A lone tryptophan, preceded by acidic residues and an asparagine and followed by the two leucines that end the chain, marked the site examined here. The target was an HI0074 family nucleotidyltransferase substrate binding protein from Eubacteriales, and the binder was a nanobody. All structures and effects came from computational prediction, and binding was never measured.

Target sequence: MKKYENFCKALGNLKIGTQLEPPYTIVEQTGIVGLFEICFEQSWKLMKELLELHGRHEASSGSPRQIIKIAFQSGMITDEDAWLELLEVRNLLAHTYSDEQTLDSIRKIKADFVSVFEKLKNEIDDNWLL

Starting nanobody sequence: QVQLQESGGGLVQAGGSLRLSCTYSGQLFGTGYMGWFRQAPGKERETVATIKRHNGRTQYADAVKGRFTISRDNAKDTVYLEMNSLKPEDTAVYYCASLRNVDGELIPLNWGQGTQVTVSS

Computed backbone of the complex, before any changes:
């Protein structure tokens, strides 16, 4: 499944980027943020496609927030609040933000969000591939 | 709703062979595995073999390794158990199940009605 492969690659790249330690250069900060944004985009689009393939047709017109809700209801994710925080941070990073907001987001990516993506990867590999 | 139907059980002499089939209908929503289980009289139901639907990866109970083979045909919505070199201790009701991996443990979600396998000495 191509979307699954794309998500796994994006997560692998993000994990490499999160091995970097502060203080970050501007290139490092931009890189980590960009890798997170790609990984998030690939993750919710993968969930959307899998939900559609498994008969959840309401997913076909869903926003990222709606896809997170359907994925939680379906058991594909177990922590809806963690995924809503992922979405909130992605939306924050799409707007004008301070250096402090960027560093705070990177701390959350490293501490929490990578493991949330890893849980999704394992769930999909085990239970959702056709 | 998922429905499972086993077939192919019967009476066979020790050393003989049987092939069990399990046909499933309905959506296997969030269930990445199929499996065969067995229950002998007075014993708990035990895992015999499991198969991952997507890539065909298998696992076997030690008691059946080298003698039993689980396989699947996703185009026919069917899982098989090829049982060779049967022994009297293989006598049991054999059940097909659909399974979900939850935190590294395969949890049965749907069961078939079972098919009797009897191995005579």
């Amino acid at each position: 499944m191509k979307k699954y492969e794309n998500f796994c690659k994006a997560l692998g790249n993000l994990k490499i980027g999160t091995q970097l330690e502060p203080p970050y250069t501007i290139v490092e900060q931009t890189g980590i943020v960009g890798l997170f944004e790609i990984c998030f985009e690939q993750s919710w689009k993968l969930m959307k496609e899998l939900l559609e393939l498994h008969g959840r047709h309401e997913a076909s017109s869903g926003s990222p927030r709606q896809i997170i809700k359907i994925a939680f209801q379906s058991g594909m994710i177990t922590d809806e609040d963690a995924w809503l925080e992922l979405l909130e941070v992605r939306n924050l990073l799409a707007h004008t933000y301070s250096d402090e907001q960027t560093l705070d987001s990177i701390r959350k990516i490293k501490a929490d969000f990578v493991s949330v993506f890893e849980k999704l990867k394992n769930e999909i590999d085990d239970n959702w591939l056709l | 709703q998922v429905q499972l139907q086993e077939s192919g059980g019967g009476l066979v002499q020790a050393g003989g062979s049987l092939r069990l089939s399990c046909t499933y209908s309905g959506q296997l929503f969030g269930t990445g595995y199929m499996g065969w289980f067995r229950q002998a009289p007075g014993k708990e139901r035990e895992t015999v073999a499991t198969i991952k639907r997507h890539n065909g990866r298998t696992q076997y109970a030690d008691a059946v390794k080298g003698r039993f083979t689980i396989s699947r045909d996703n185009a026919k919505d069917t899982v098989y158990l090829e049982m060779n070199s049967l022994k009297p201790e293989d006598t049991a009701v054999y059940y097909c199940a659909s399974l979900r991996n939850v935190d590294g443990e395969l949890i049965p979600l749907n069961w078939g009605q079972g098919t009797q396998v009897t191995v005579s000495s």

Residues were numbered sequentially along each chain, without an antibody numbering scheme. Each mutant was compared with the working design, the best sequence up to that point.

The F29L, G30S and G32D mutations in CDR1 were predicted to compromise affinity for the target. They exchanged an aromatic ring for an aliphatic group and gave two flexible glycines polar side chains. Neither the starting nanobody nor this mutant could be placed reliably on the target, so no contacts explained the decline. The starting sequence was kept.

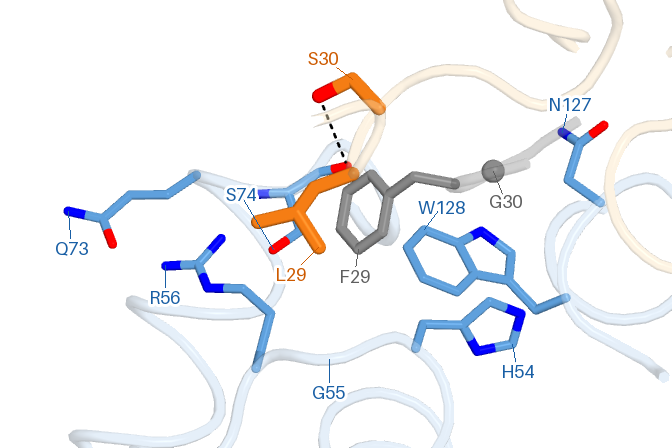
F29L and G30S with target H54, R56, S74, N127 and W128, showing old side chains in gray, new ones in orange and target residues in blue. Here and below, any dashes link polar atoms that lie close in one sampled model; some don't hold up in repeat predictions, and the text doesn't count them.

For the N101K mutant in CDR3, the computed verdict was a greatly improved binder. The nanobody now took up a defined position, in which K101 lay against target D126 and used its backbone to hydrogen-bond to target N127. A long, positively charged side chain plausibly suited this acidic helix end, although it formed no salt bridge. This mutant became the working design.

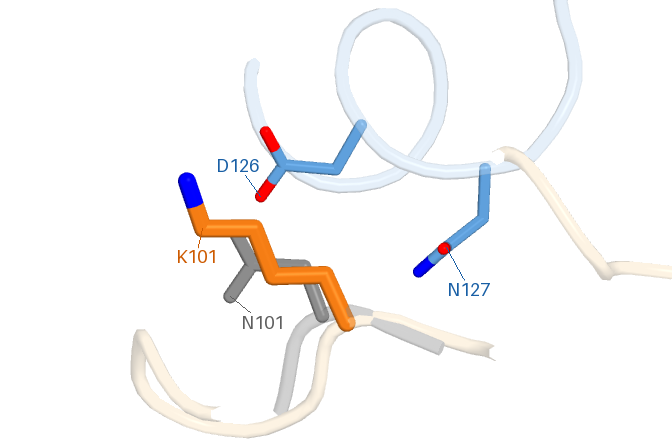
N101K with target D126 and N127.

Introduced into the working design, L28R, G30Q and R100F produced a large loss in predicted binding. In CDR3, R100 had formed a salt bridge with target E123, hydrogen-bonded to the backbone of target G75 and rested against target N127, whereas L28 and G30 in CDR1 had only grazed the surface. The mutant had no dependable placement. Phenylalanine could supply neither polar interaction, a likely cause that could not be separated from the CDR1 changes.

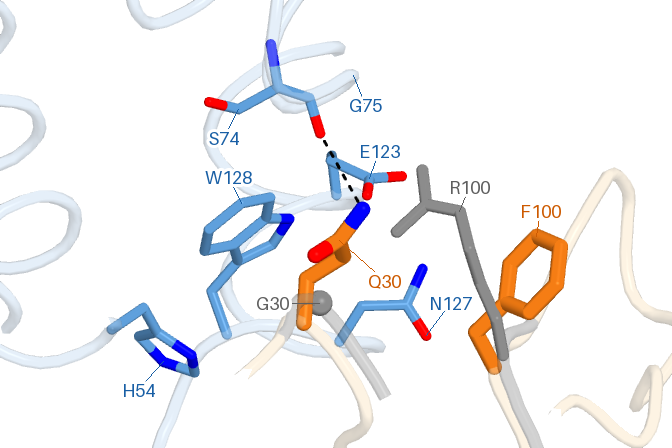
R100F and G30Q with target H54, G75, E123, N127 and W128.

Relative to the working design, the H54E, R100H and K101L mutant was expected to bind far worse. H100 hydrogen-bonded to target E123 and N127 but lacked the arginine's salt bridge and its bond to target G75, while L101 reproduced the contacts of K101. In CDR2, binder H54 had leaned on target L129 and bonded to the backbone of target L130; E54 touched both leucines without that bond. Elsewhere, binder K52 lost a salt bridge with target D125, and binder Q27 gained contact with target G55. The overall shift toward negative charge may have suited this acidic surface poorly.

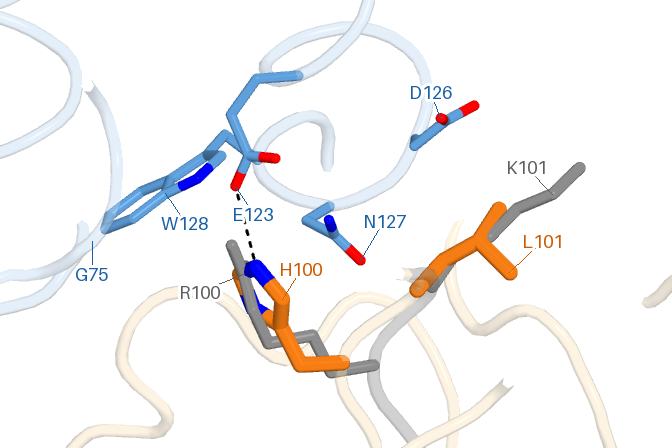
R100H and K101L with target G75, E123, D126 and N127.

The T31D, R100W and K101F mutations severely compromised modelled affinity. Aromatic rings replaced the basic residues that had faced target E123 and D126, and a carboxylate replaced a threonine lying at the edge of target N127. No clear binding mode remained, so poorer charge matching and added bulk could only be inferred as causes.

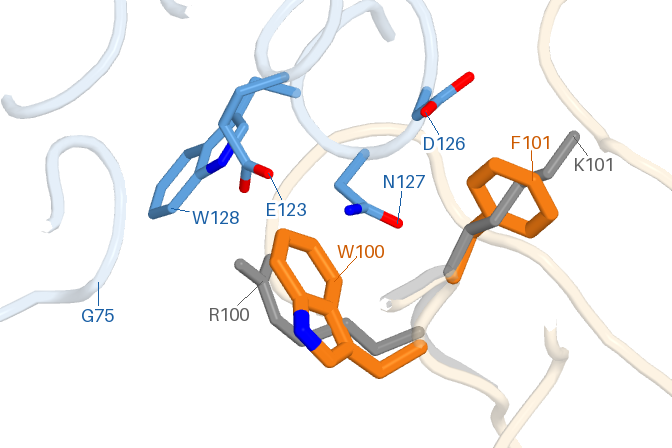
R100W and K101F, superimposed on the working design's pose, with target G75, E123, D126 and N127.

For the F29W, R53H and K101P mutant, the prediction was a badly impaired binder. F29 had nestled among target H54, R56, S74 and W128, while R53 in CDR2 had scarcely reached target L130. The mutant's position was unresolved. Tryptophan may have been too large at position 29, and proline may have distorted the backbone through which K101 had bonded to target N127.

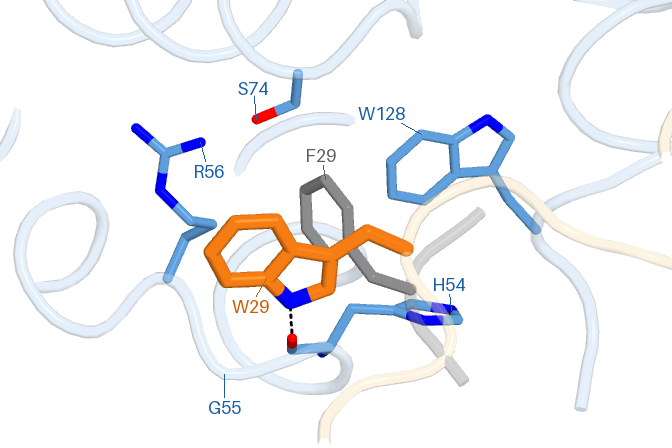
F29W with target H54, R56, S74 and W128.

Introduced alone into the working design, G32P produced a steep loss in computed binding. G32 had only brushed target D126 and N127, yet the mutant could no longer be docked with confidence. Such slight contacts did not explain the result, which suggested that the CDR1 loop, with its sequence at that stage, accommodated a rigid proline poorly.

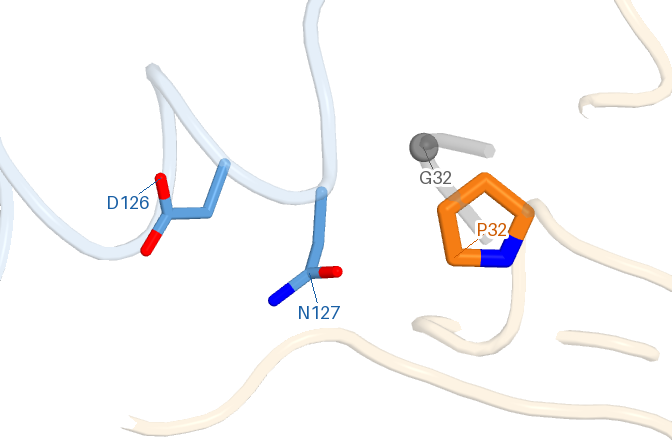
G32P with target D126 and N127.

Compared with the working design, the F29M, G32N and Y33S mutant was predicted to bind much more weakly. It removed the ring seated beside target R56 and W128 and altered two residues on the fringe of target D126, leaving no trustworthy model of the complex. Flexible methionine may have been a poor substitute for a flat ring, but its effect was not isolated.

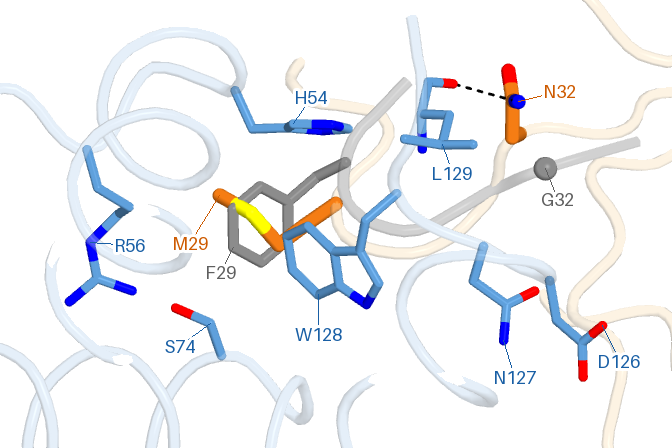
F29M and G32N with target H54, R56, S74, D126, N127 and W128.

The G32A, Y33E and R53F mutations sharply reduced predicted affinity. The original residues had made only glancing contacts: G32 with target D126 and N127, Y33 with target D126, and R53 with target L130. These did little to explain why the mutant lacked a settled position, although adding an acid and removing a base near an acidic surface could have contributed.

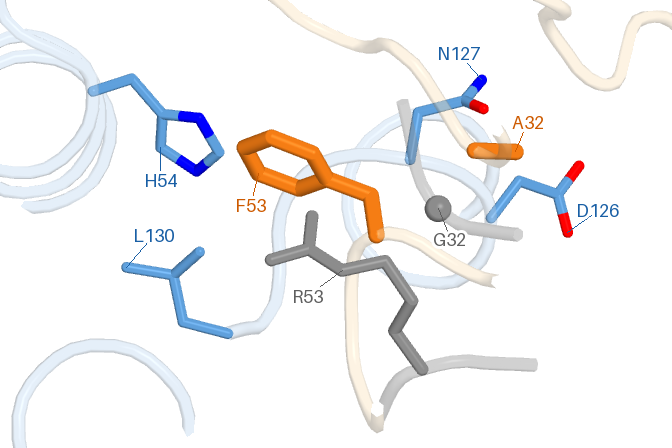
G32A and R53F with target D126, N127 and L130.

For the G30S, K52R and K101Y mutant, the computed verdict was a much poorer binder. K52 in CDR2 had held target D125 through both a salt bridge and a hydrogen bond to its backbone, K101 had lain along target D126, and G30 had skimmed target H54, N127 and W128. Preserving the charge at position 52 was not enough to maintain a defined complex in this combination, and the responsible mutation could not be identified.

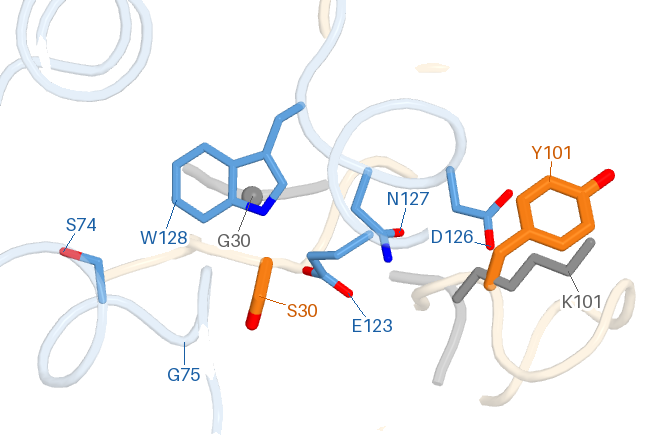
G30S and K101Y with target S74, E123, D126, N127 and W128.

Introduced into the working design, F29Y, T31V and G32P produced a gain in predicted binding. The nanobody shifted on the target. Y29 kept the ring's contacts with target R56, S74 and W128 but left target H54, P32 settled against target N127, and V31 made no persistent contact. The backbone of binder G104 gained a hydrogen bond to target D126, while binder K52 released target D125 and binder H54 moved off target L129. Because G32P alone had been strongly unfavorable, its effect appeared to depend on one or both neighboring changes. All three mutations joined N101K in the working design.

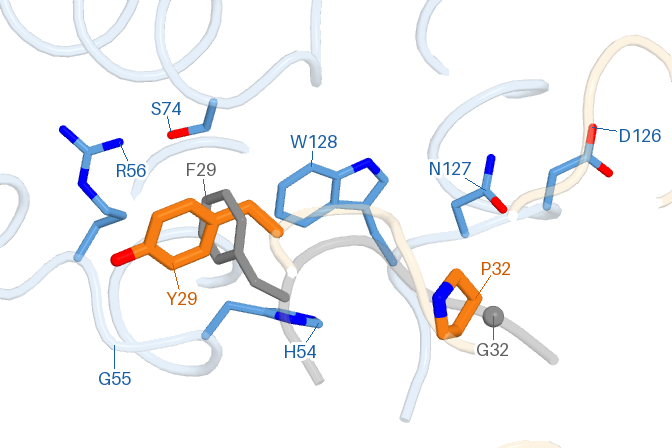
F29Y and G32P with target H54, R56, S74, N127 and W128.

Relative to this working design, the P32T, Y33W and R100Y mutant was expected to bind far less well. P32 and R100 had both pressed on target N127, and R100 had retained its salt bridge with target E123, whereas Y33 had hardly met target D126. No reliable arrangement emerged for the mutant. Losing the proline ring or the positive charge could each have mattered, and an effect of the larger ring at position 33 was not excluded.

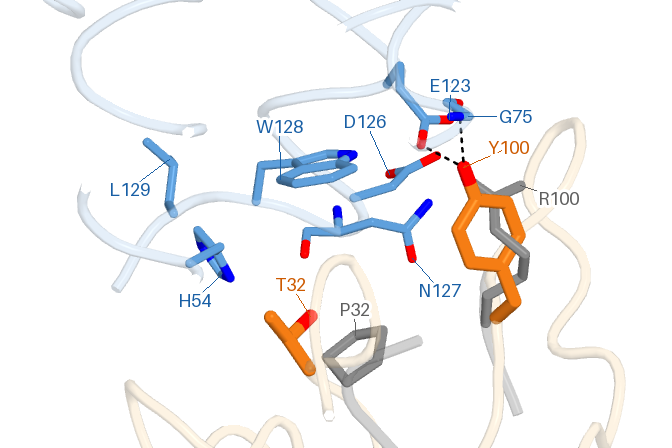
R100Y and P32T with target E123, D126, N127 and W128.

The R100E mutation was predicted to compromise affinity severely. It put a carboxylate in place of the arginine that had paired with target E123 and lain against target N127, and the complex became poorly defined. As a single change, it showed that position 100 mattered in its own right, most plausibly because attraction to target E123 had turned into repulsion.

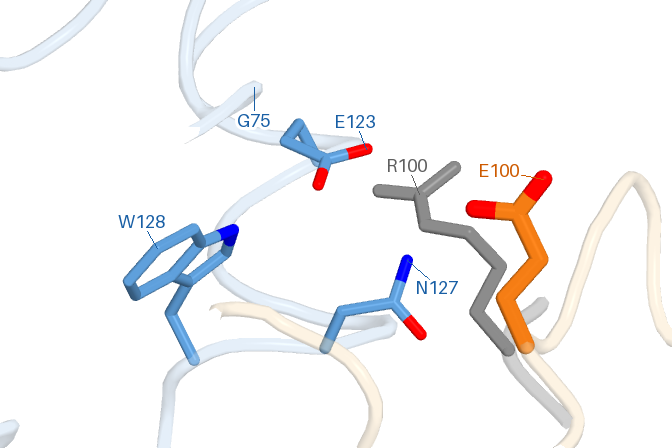
R100E, superimposed on the working design's pose, with target G75, E123, N127 and W128.

For the K52Y, D103T and G104P mutant, the prediction was an improved binder. K52 had by then only skirted target L129, whereas Y52 hydrogen-bonded to its backbone. In CDR3, D103 had made marginal contact with target D126, whereas T103 bonded to it through both backbone and side chain. P104, lacking an amide hydrogen, gave up the bond that G104 had made to the same aspartate. Replacing an acid with a hydroxyl beside a target carboxylate was a plausible benefit, though no single mutation could be credited. All three were carried into the working design.

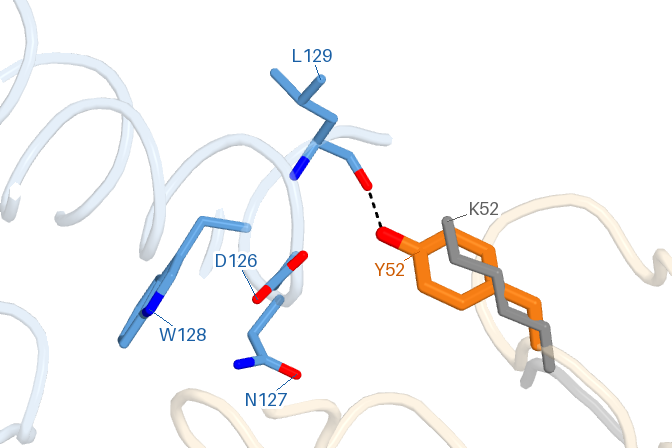
K52Y with target D126, N127, W128 and L129.

Introduced into that working design, P32T produced a large loss in modelled binding. The proline ring had rested on target N127, and with threonine the nanobody had no convincing placement. Set beside the earlier G32P results, this suggested that proline supported the remodelled CDR1 loop even though it had not suited the original one.

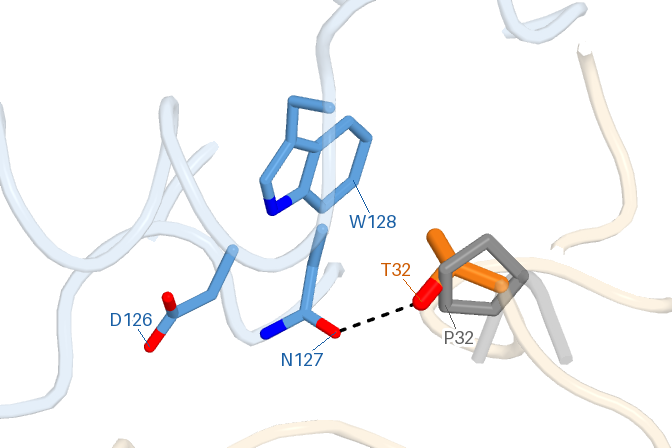
P32T with target D126, N127 and W128.

Against the working design, the Y29F, Y33M and K101R mutant was computed to bind far worse. F29 kept the contacts of Y29 and added target H54, R101 engaged target D126 and N127 as the lysine had, and M33 lost only a faint contact with target D126. Binder Y52 switched its hydrogen bond from the backbone of target L129 to that of target D126, and binder R100 no longer lay against target N127. These modest rearrangements did not readily account for so large a decline.

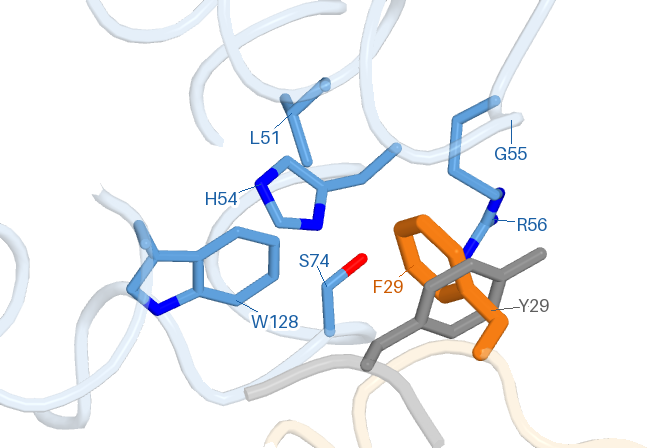
Y29F with target H54, R56, S74 and W128.

The G30I, P32L and T103L mutations greatly weakened predicted affinity. Bulky hydrophobic side chains replaced a glycine bordering target N127 and W128, the proline resting on target N127, and the threonine whose hydroxyl had bonded to target D126. The mutant could not be positioned with any certainty. Crowding in CDR1 and loss of the hydroxyl were both possible causes.

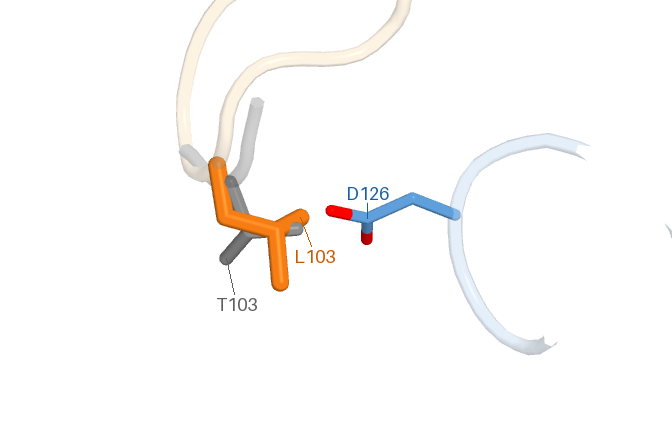
T103L, superimposed on the working design's pose, with target D126.

The best design overall carried F29Y, T31V, G32P, K52Y, N101K, D103T and G104P. It was predicted to bind far better than the starting nanobody, and its interface was modelled with confidence.

Final nanobody sequence: QVQLQESGGGLVQAGGSLRLSCTYSGQLYGVPYMGWFRQAPGKERETVATIYRHNGRTQYADAVKGRFTISRDNAKDTVYLEMNSLKPEDTAVYYCASLRKVTPELIPLNWGQGTQVTVSS

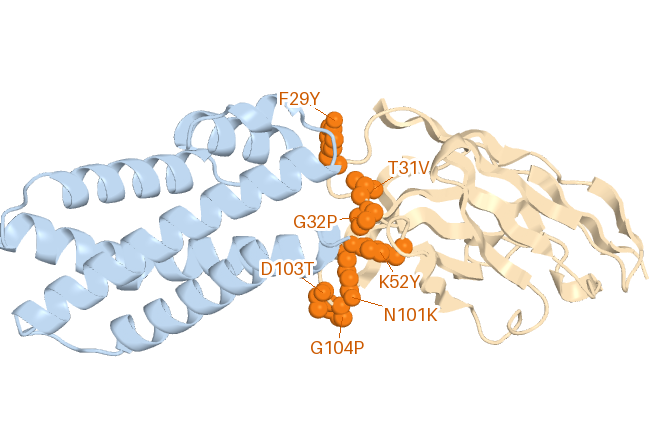
The whole final complex, with the target in pale blue, the binder in pale orange and side chains that differ from the start as orange spheres.

The predictions favored a binder that met the target's acidic C-terminal helix with basic and hydrogen-bonding residues from CDR3. These were arginine at 100 to pair with target E123, lysine at 101 to lie along target D126 while its backbone bonded to target N127, and threonine at 103 to hydrogen-bond to target D126. In CDR1, they favored tyrosine at 29 against target R56, S74 and W128, and proline at 32 against target N127, the latter succeeding only in the company of Y29 and V31. In CDR2, tyrosine at 52 reached the backbone of target L129, and the binder's H54 rested against the target's H54 and L130. Single mutations supported the choices at 32, 100 and 101, while the others rested on grouped changes and modelled contacts.

The predictions most clearly disfavored an acid at binder position 100 and threonine in place of the established proline at 32. Combinations that put aromatic residues at 100 or 101, added acids to CDR1 or enlarged G30 also fared poorly, and even conservative exchanges that preserved most contacts were no guarantee of preserved predicted binding.